The target is a bacterial protein containing a mobilisation domain. Its binding site runs mainly along helices, where a long strip of hydrophobic side chains is bordered by polar and charged ones.

Target sequence: MKKIKNRERNILKRFFVNEKEDERIKLMMRKTGINNFSIFARRACCNKEIFTLDFSEYKNIISEISSTKSELKRIGNNINQIAKHLNENKNNLTQDVISDYQSQLENLEEKIQKVVKYISEGEKK

The starting design was an 82-residue minibinder that met this site with two helices: MSKKELPSKSLRKKIIKAFAKAMYPSYKKLIELKQKMIDILEKQYREQGGKNEFLAKRIKRLKEIKEFMEKTTLPKLEKVMQ

The two are predicted to dock like this:
Amino acid sequence: MKKIKNRERNILKRFFVNEKEDERIKLMMRKTGINNFSIFARRACCNKEIFTLDFSEYKNIISEISSTKSELKRIGNNINQIAKHLNENKNNLTQDVISDYQSQLENLEEKIQKVVKYISEGEKK
Amino acid sequence: MSKKELPSKSLRKKIIKAFAKAMYPSYKKLIELKQKMIDILEKQYREQGGKNEFLAKRIKRLKEIKEFMEKTTLPKLEKVMQ
């Protein structure tokens, strides 16, 4: 007995892309963790997120600002603990510890600079 | 009210200003943390006799970056907030 499929989705959509478009699609699928192209394409086309593609940069900026605040709090607590240890005549900081904290501050500064550049210039295209 | 203006331009300006207001405390905090690190390293530098070239280089770099942040980047951020 041949099984008849009752398919909610029974309308085929297809389109051609060029090489750059294909790489972009693959990248976006990897970033979202969506491995099924049909699911990805339906979400991208049917979701109001497409109408807000110009606002996706704003969502990213908001996320960067929030993560920066969290990271600054964590690094600040660690620096304050180090300052307390030095005032209590504990061992000096090693070169590895100094380099690690300086690298953390520099990475955070680079992140913040990208946000500030976006804010201060205001123009992109 | 905003129907006569191009809403995307006016809305973008408001959004950018909101981003600046949100980022400003974090940027000032980063400057503060750089100064705290400078103070820590300068104390260690003095306690080691003022001859540790590793510390001297790190302190100089931190001070240069902090000065750039205060003189260039921070004013740009403050201008957008107005």

All structures and outcomes here reflect a computational model's view of the interface, and none was measured in a laboratory.

Trial 1 made the swap K34Y in the binder's first helix, and predicted affinity increased sharply. The lysine had formed a salt bridge with target E109. The tyrosine lay against target L105 and E109 and hydrogen-bonded to the backbone of L105 and E106, suggesting that this spot suits a broad ring with a polar tip. This variant became the running best.

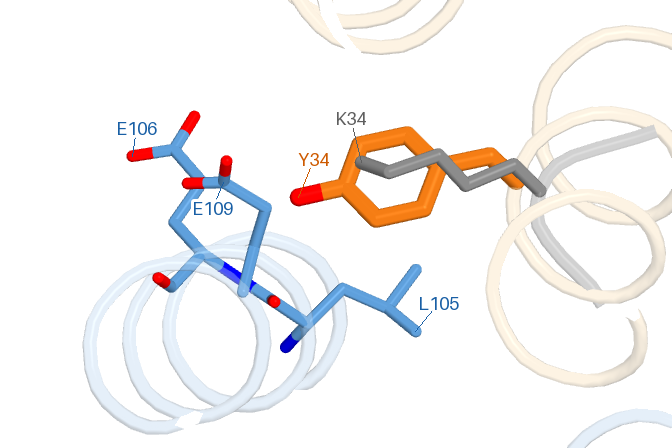
K34Y beside target L105, E106 and E109, with the old side chain gray, the new one orange and target residues blue. The close-ups each come from a single predicted structure, whose polar contacts are dashed; some don't hold up in repeat predictions, and the text doesn't count them.

Trial 2 combined K43S, I65R, M69N and L77I, and the design ranked higher. On the binder's second helix, R65 replaced nonpolar contact with target E106 and E109 by a salt bridge to E109. Binder N69 added hydrogen bonds to target E109 and Q113, and I77 reached target V116 as well as I119. On the first helix, S43 gave up only fleeting contacts. Polar groups plausibly suit the acidic patch, although no single swap can take the credit. All four were carried forward.

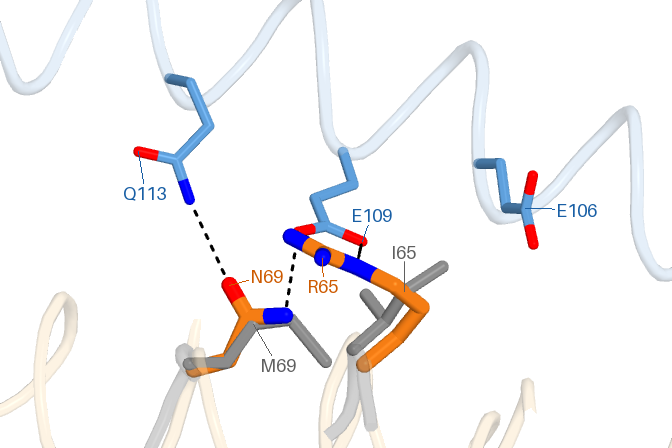
I65R and M69N with target E106, E109 and Q113.

Trial 3 introduced S26Y, Y34N, I40W and N69L, and the modelled interface deteriorated badly. The binder shifted, with Y26 against target L108, K111 and I112, and W40 against target L86, T94, V97 and I98. Binder N34 hydrogen-bonded to target Y101 in place of the tyrosine's contacts, while L69 had no stable partner. Added bulk and the loss of the ring at 34 could both have contributed. The swaps were discarded.

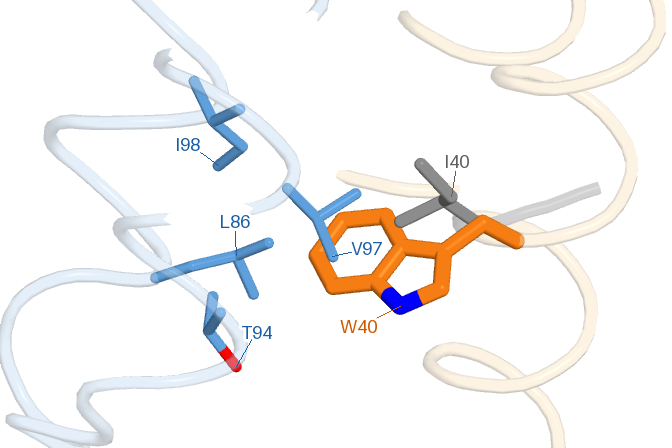
I40W with target L86, T94, V97 and I98, the old binder overlaid on the new pose.

Trial 4, N69M, restored the original methionine and left the ranking about level. The side chain still touched target E109 but made no hydrogen bonds to it or to Q113. Those bonds therefore seem dispensable, and the gain in trial 2 probably owed more to the other swaps. The running best kept N69.

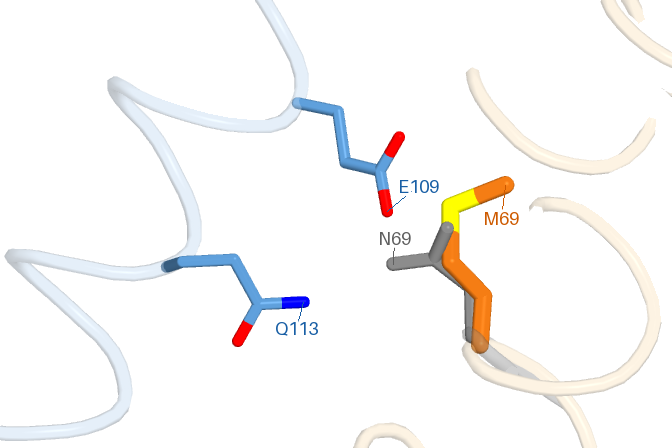
N69M next to target E109 and Q113.

With R12K in trial 5, predicted affinity hardly moved. Near the start of the first helix, the arginine's hydrogen bond to target Y58 gave way to lysine contacts with target F51 and L53. Either long, positive side chain seemed adequate, and R12 stayed.

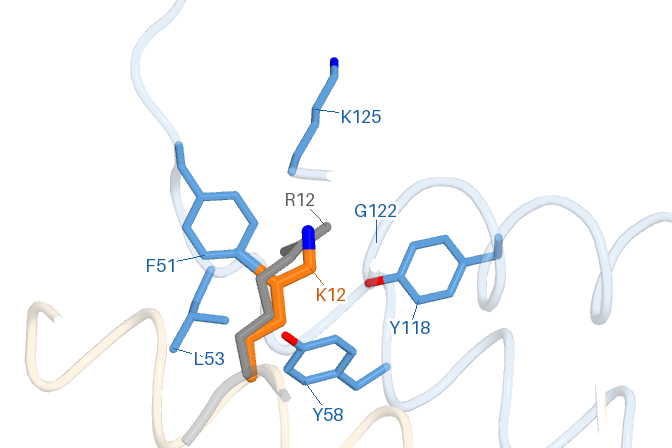
R12K among target F51, L53, Y58, Y118, G122 and K125.

Trial 6 tested L62M on the second helix, and the design ranked much the same. Both side chains rested on target Q102, as might be expected of nonpolar residues of similar size. The leucine was retained.

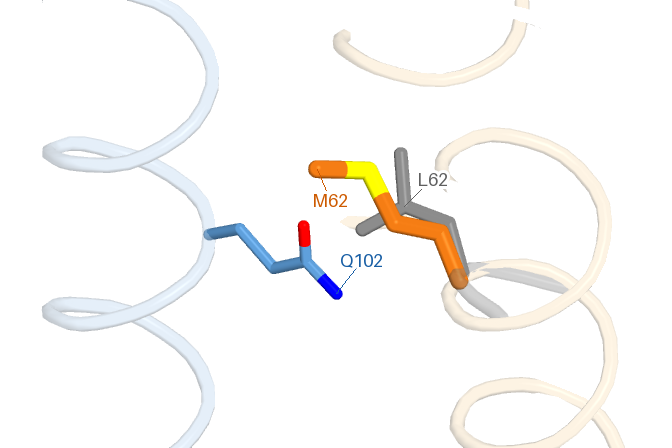
L62M alongside target Q102.

Trial 7, N69H, made the design less likely to bind, by the model. Histidine kept a hydrogen bond to target E109 and lost the one to Q113. Methionine had lacked both without penalty, so the missing bond is an insufficient explanation. A rigid ring may simply fit less comfortably here, and the swap was dropped.

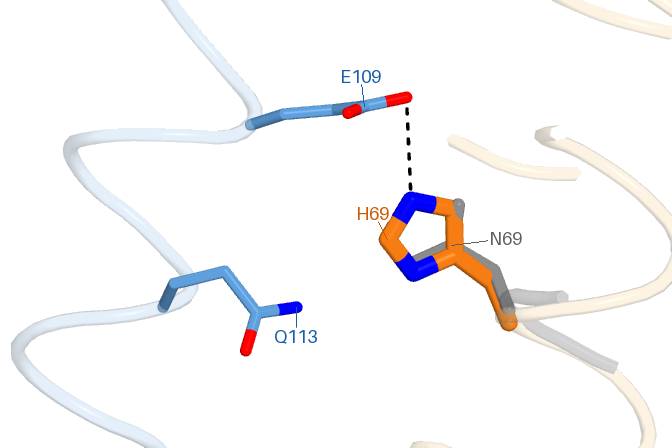
N69H with target E109 and Q113.

In trial 8, F19L left the modelled interface about as good as before. This first-helix phenylalanine sat among target Y58, I61, I62, I65, Y118 and I119. Leucine lost the two tyrosines but held the isoleucines, suggesting that hydrophobic contact matters more here than aromaticity. F19 remained in the running best.

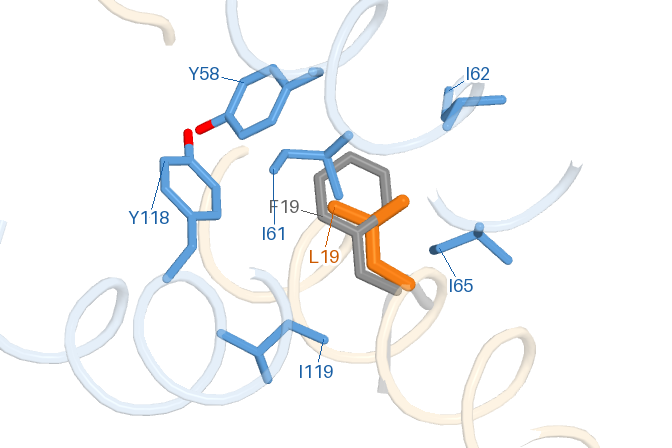
F19L amid target Y58, I61, I62, I65, Y118 and I119.

Trial 9 made the swap I77K, with no appreciable change in predicted affinity. The isoleucine, late in the second helix, had leaned on target V116 and I119, whereas lysine only grazed I119 and E123. The lost packing apparently mattered little, but the swap was not adopted.

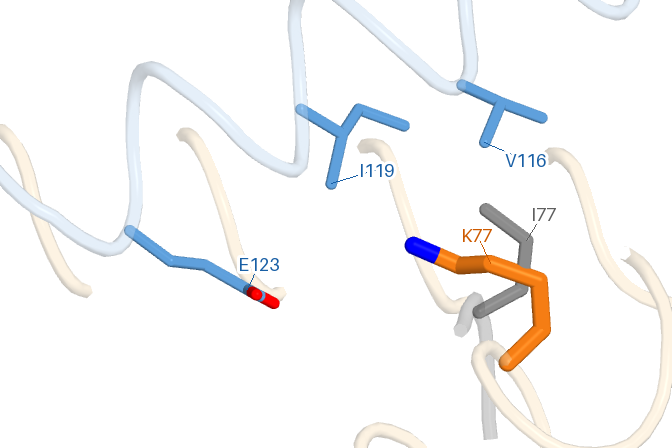
I77K near target V116, I119 and E123.

Trial 10 brought R65K, N69Y, K76S and I77G together on the second helix, and the design ranked far lower. Binder K65 preserved the salt bridge to target E109, but Y69 lost the asparagine's hydrogen bonds. Binder S76 traded packing against target V116 for a backbone hydrogen bond with E123, and G77 made no lasting contact. Glycine may have loosened the helix, or the ring at 69 may have fitted poorly, but the effects cannot be separated. None was kept.

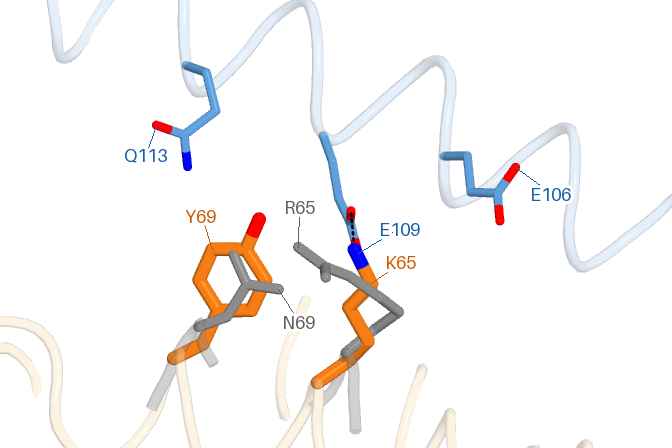
N69Y and R65K with target E106, E109 and Q113.

After K13R in trial 11, the design was about as likely to bind, by the model. The first-helix lysine had no consistent partner, and arginine merely brushed target E123, so this position appears peripheral. K13 stayed.

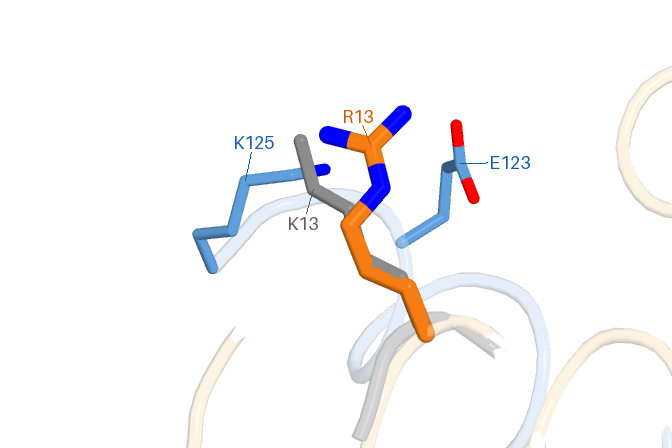
K13R near target E123 and K125.

Trial 12 combined F19Y, F54Y, L62V and K76S, and predicted affinity decreased steeply. Binder Y19 and Y54 gained hydrogen bonds to the backbone of target Y58 and Q95, respectively. Binder V62 still met target Q102, while S76 lost hold of target V116. Placing a hydroxyl in the hydrophobic cluster around position 19 may have been costly, though that swap was not tested alone. The running best stood.

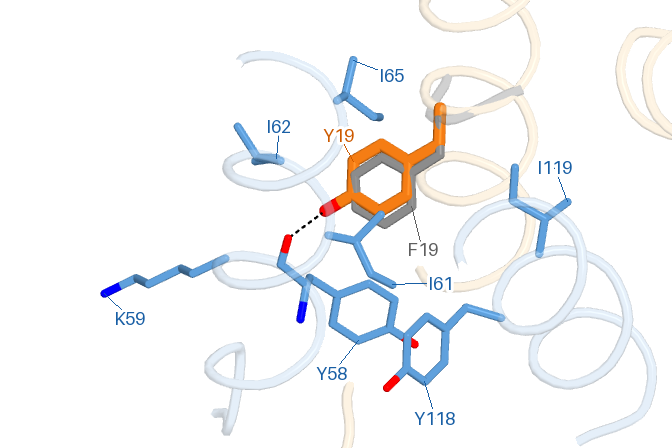
F19Y with target Y58, K59, I61, I62, I65, Y118 and I119.

Trial 13 made the single swap L30N, and the modelled interface deteriorated greatly. From the middle of the first helix, leucine had contacted target L72, E109 and I112; asparagine retained only I112. Hydrogen bonds from binder Q44 to the target L93 backbone and from binder N69 to target Q113 also vanished. A polar amide is probably a poor substitute where a nonpolar side chain bridges the target's helices, and L30 was kept.

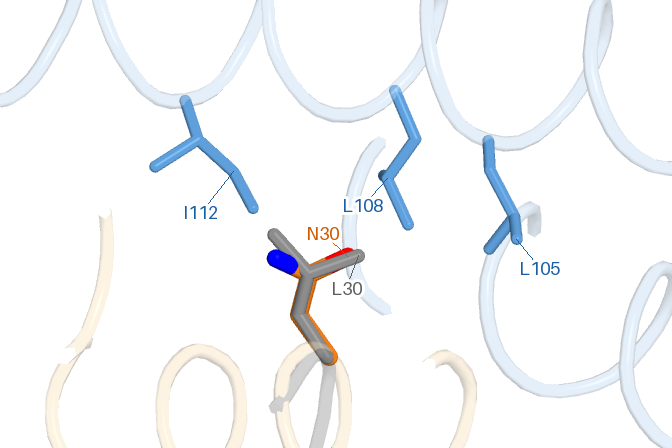
L30N with target L105, L108 and I112, the old binder overlaid on the new pose.

In trial 14, F54T ranked roughly level with the running best. The second-helix phenylalanine had covered target Q95 and I98, while threonine scarcely reached Q95. New contacts, including binder M37 with target I98 and a hydrogen bond from binder R58 to target Q95, may have compensated. F54 remained.

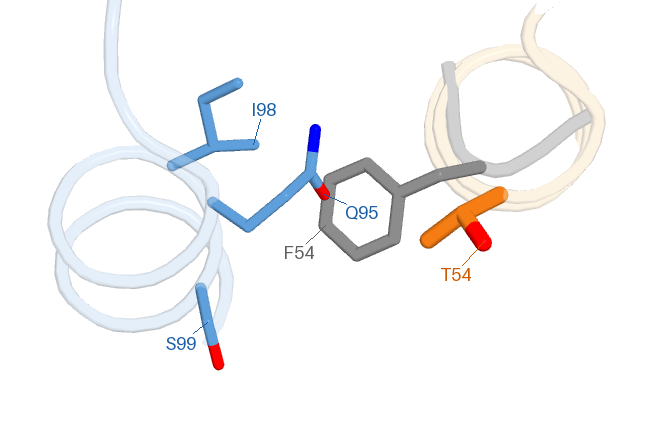
F54T beside target Q95, I98 and S99.

Trial 15, Y27S, made the design more likely to bind, by the model. The first-helix tyrosine had pressed against target I112 and V116 and hydrogen-bonded to the I112 backbone, whereas serine only skimmed I112. Binder L30 and M37 both gained contact with target L105, so the smaller residue may have let the helix settle. Other contacts were lost, however, and the contacts alone do not clearly explain the gain. S27 joined the running best.

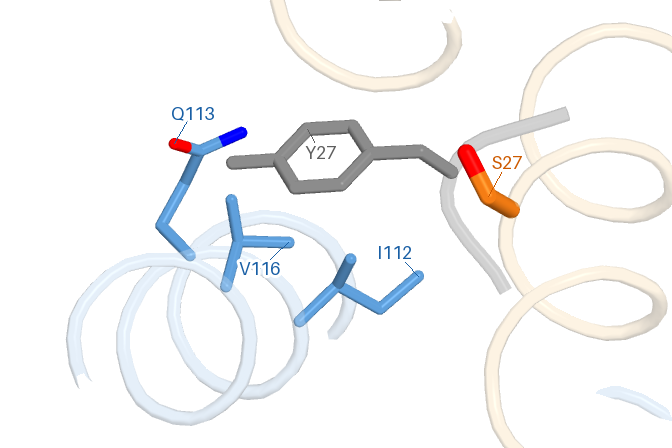
Y27S with target I112, Q113 and V116.

Trial 16 tried L33H, and predicted affinity decreased. On the first helix, leucine had fitted against target G76, I79 and L105. Histidine kept G76 and hydrogen-bonded to the backbone of target L72, but lost I79 and L105. The new bond probably did not repay the lost hydrophobic packing, and the swap was set aside.

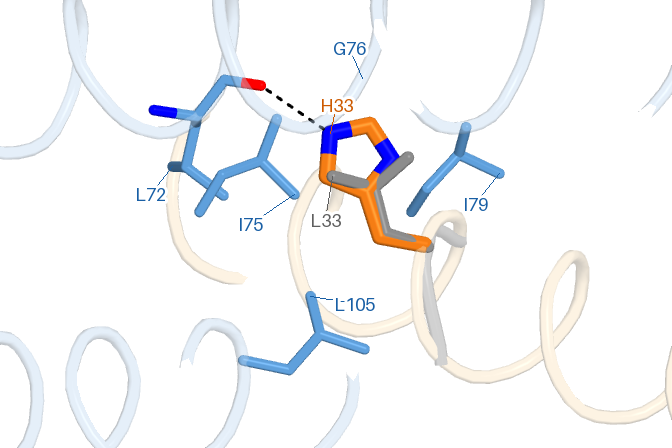
L33H among target L72, I75, G76, I79 and L105.

The best design overall was that of trial 15, which carried Y27S, K34Y, K43S, I65R, M69N and L77I. It ranked far higher than the start, and its interface was predicted with confidence.

Final sequence: MSKKELPSKSLRKKIIKAFAKAMYPSSKKLIELYQKMIDILESQYREQGGKNEFLAKRIKRLKERKEFNEKTTLPKIEKVMQ

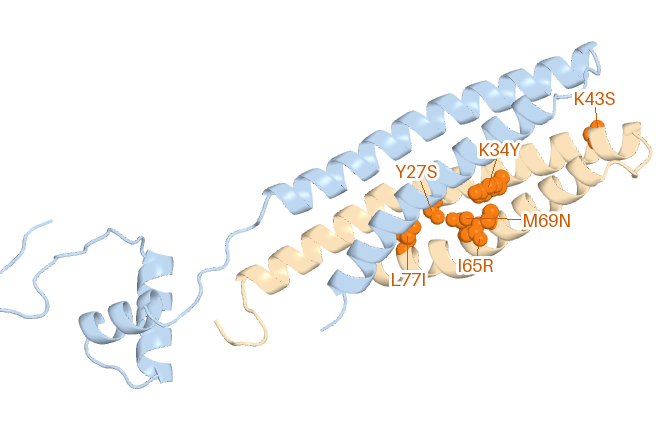
The whole final complex, with the target pale blue, the binder pale orange and side chains that differ from the start as orange spheres.

Against this target, the predictions favor a hydrophobic stripe along the binder's first helix. F19 and M23 meet the cluster around target I65, with leucine also tolerated at 19, while L30, L33 and M37 cover target L72, I79 and L105. The clearest single gains came from tyrosine at binder position 34, against target L105 and E109, and a small serine at 27. On the second helix, the favored design offers R61 and R65 to target E106 and E109 as salt-bridge partners, and either asparagine or methionine serves at 69. Binder positions 12, 13, 54, 62 and 77 each tolerated the single swap tried.

The predictions argue against asparagine at binder position 30 and histidine at 33 or 69. The combinations that added bulk at 26 and 40, glycine at 77 or tyrosine at 19 also fared poorly, as did both containing K76S, although the individual causes remain uncertain.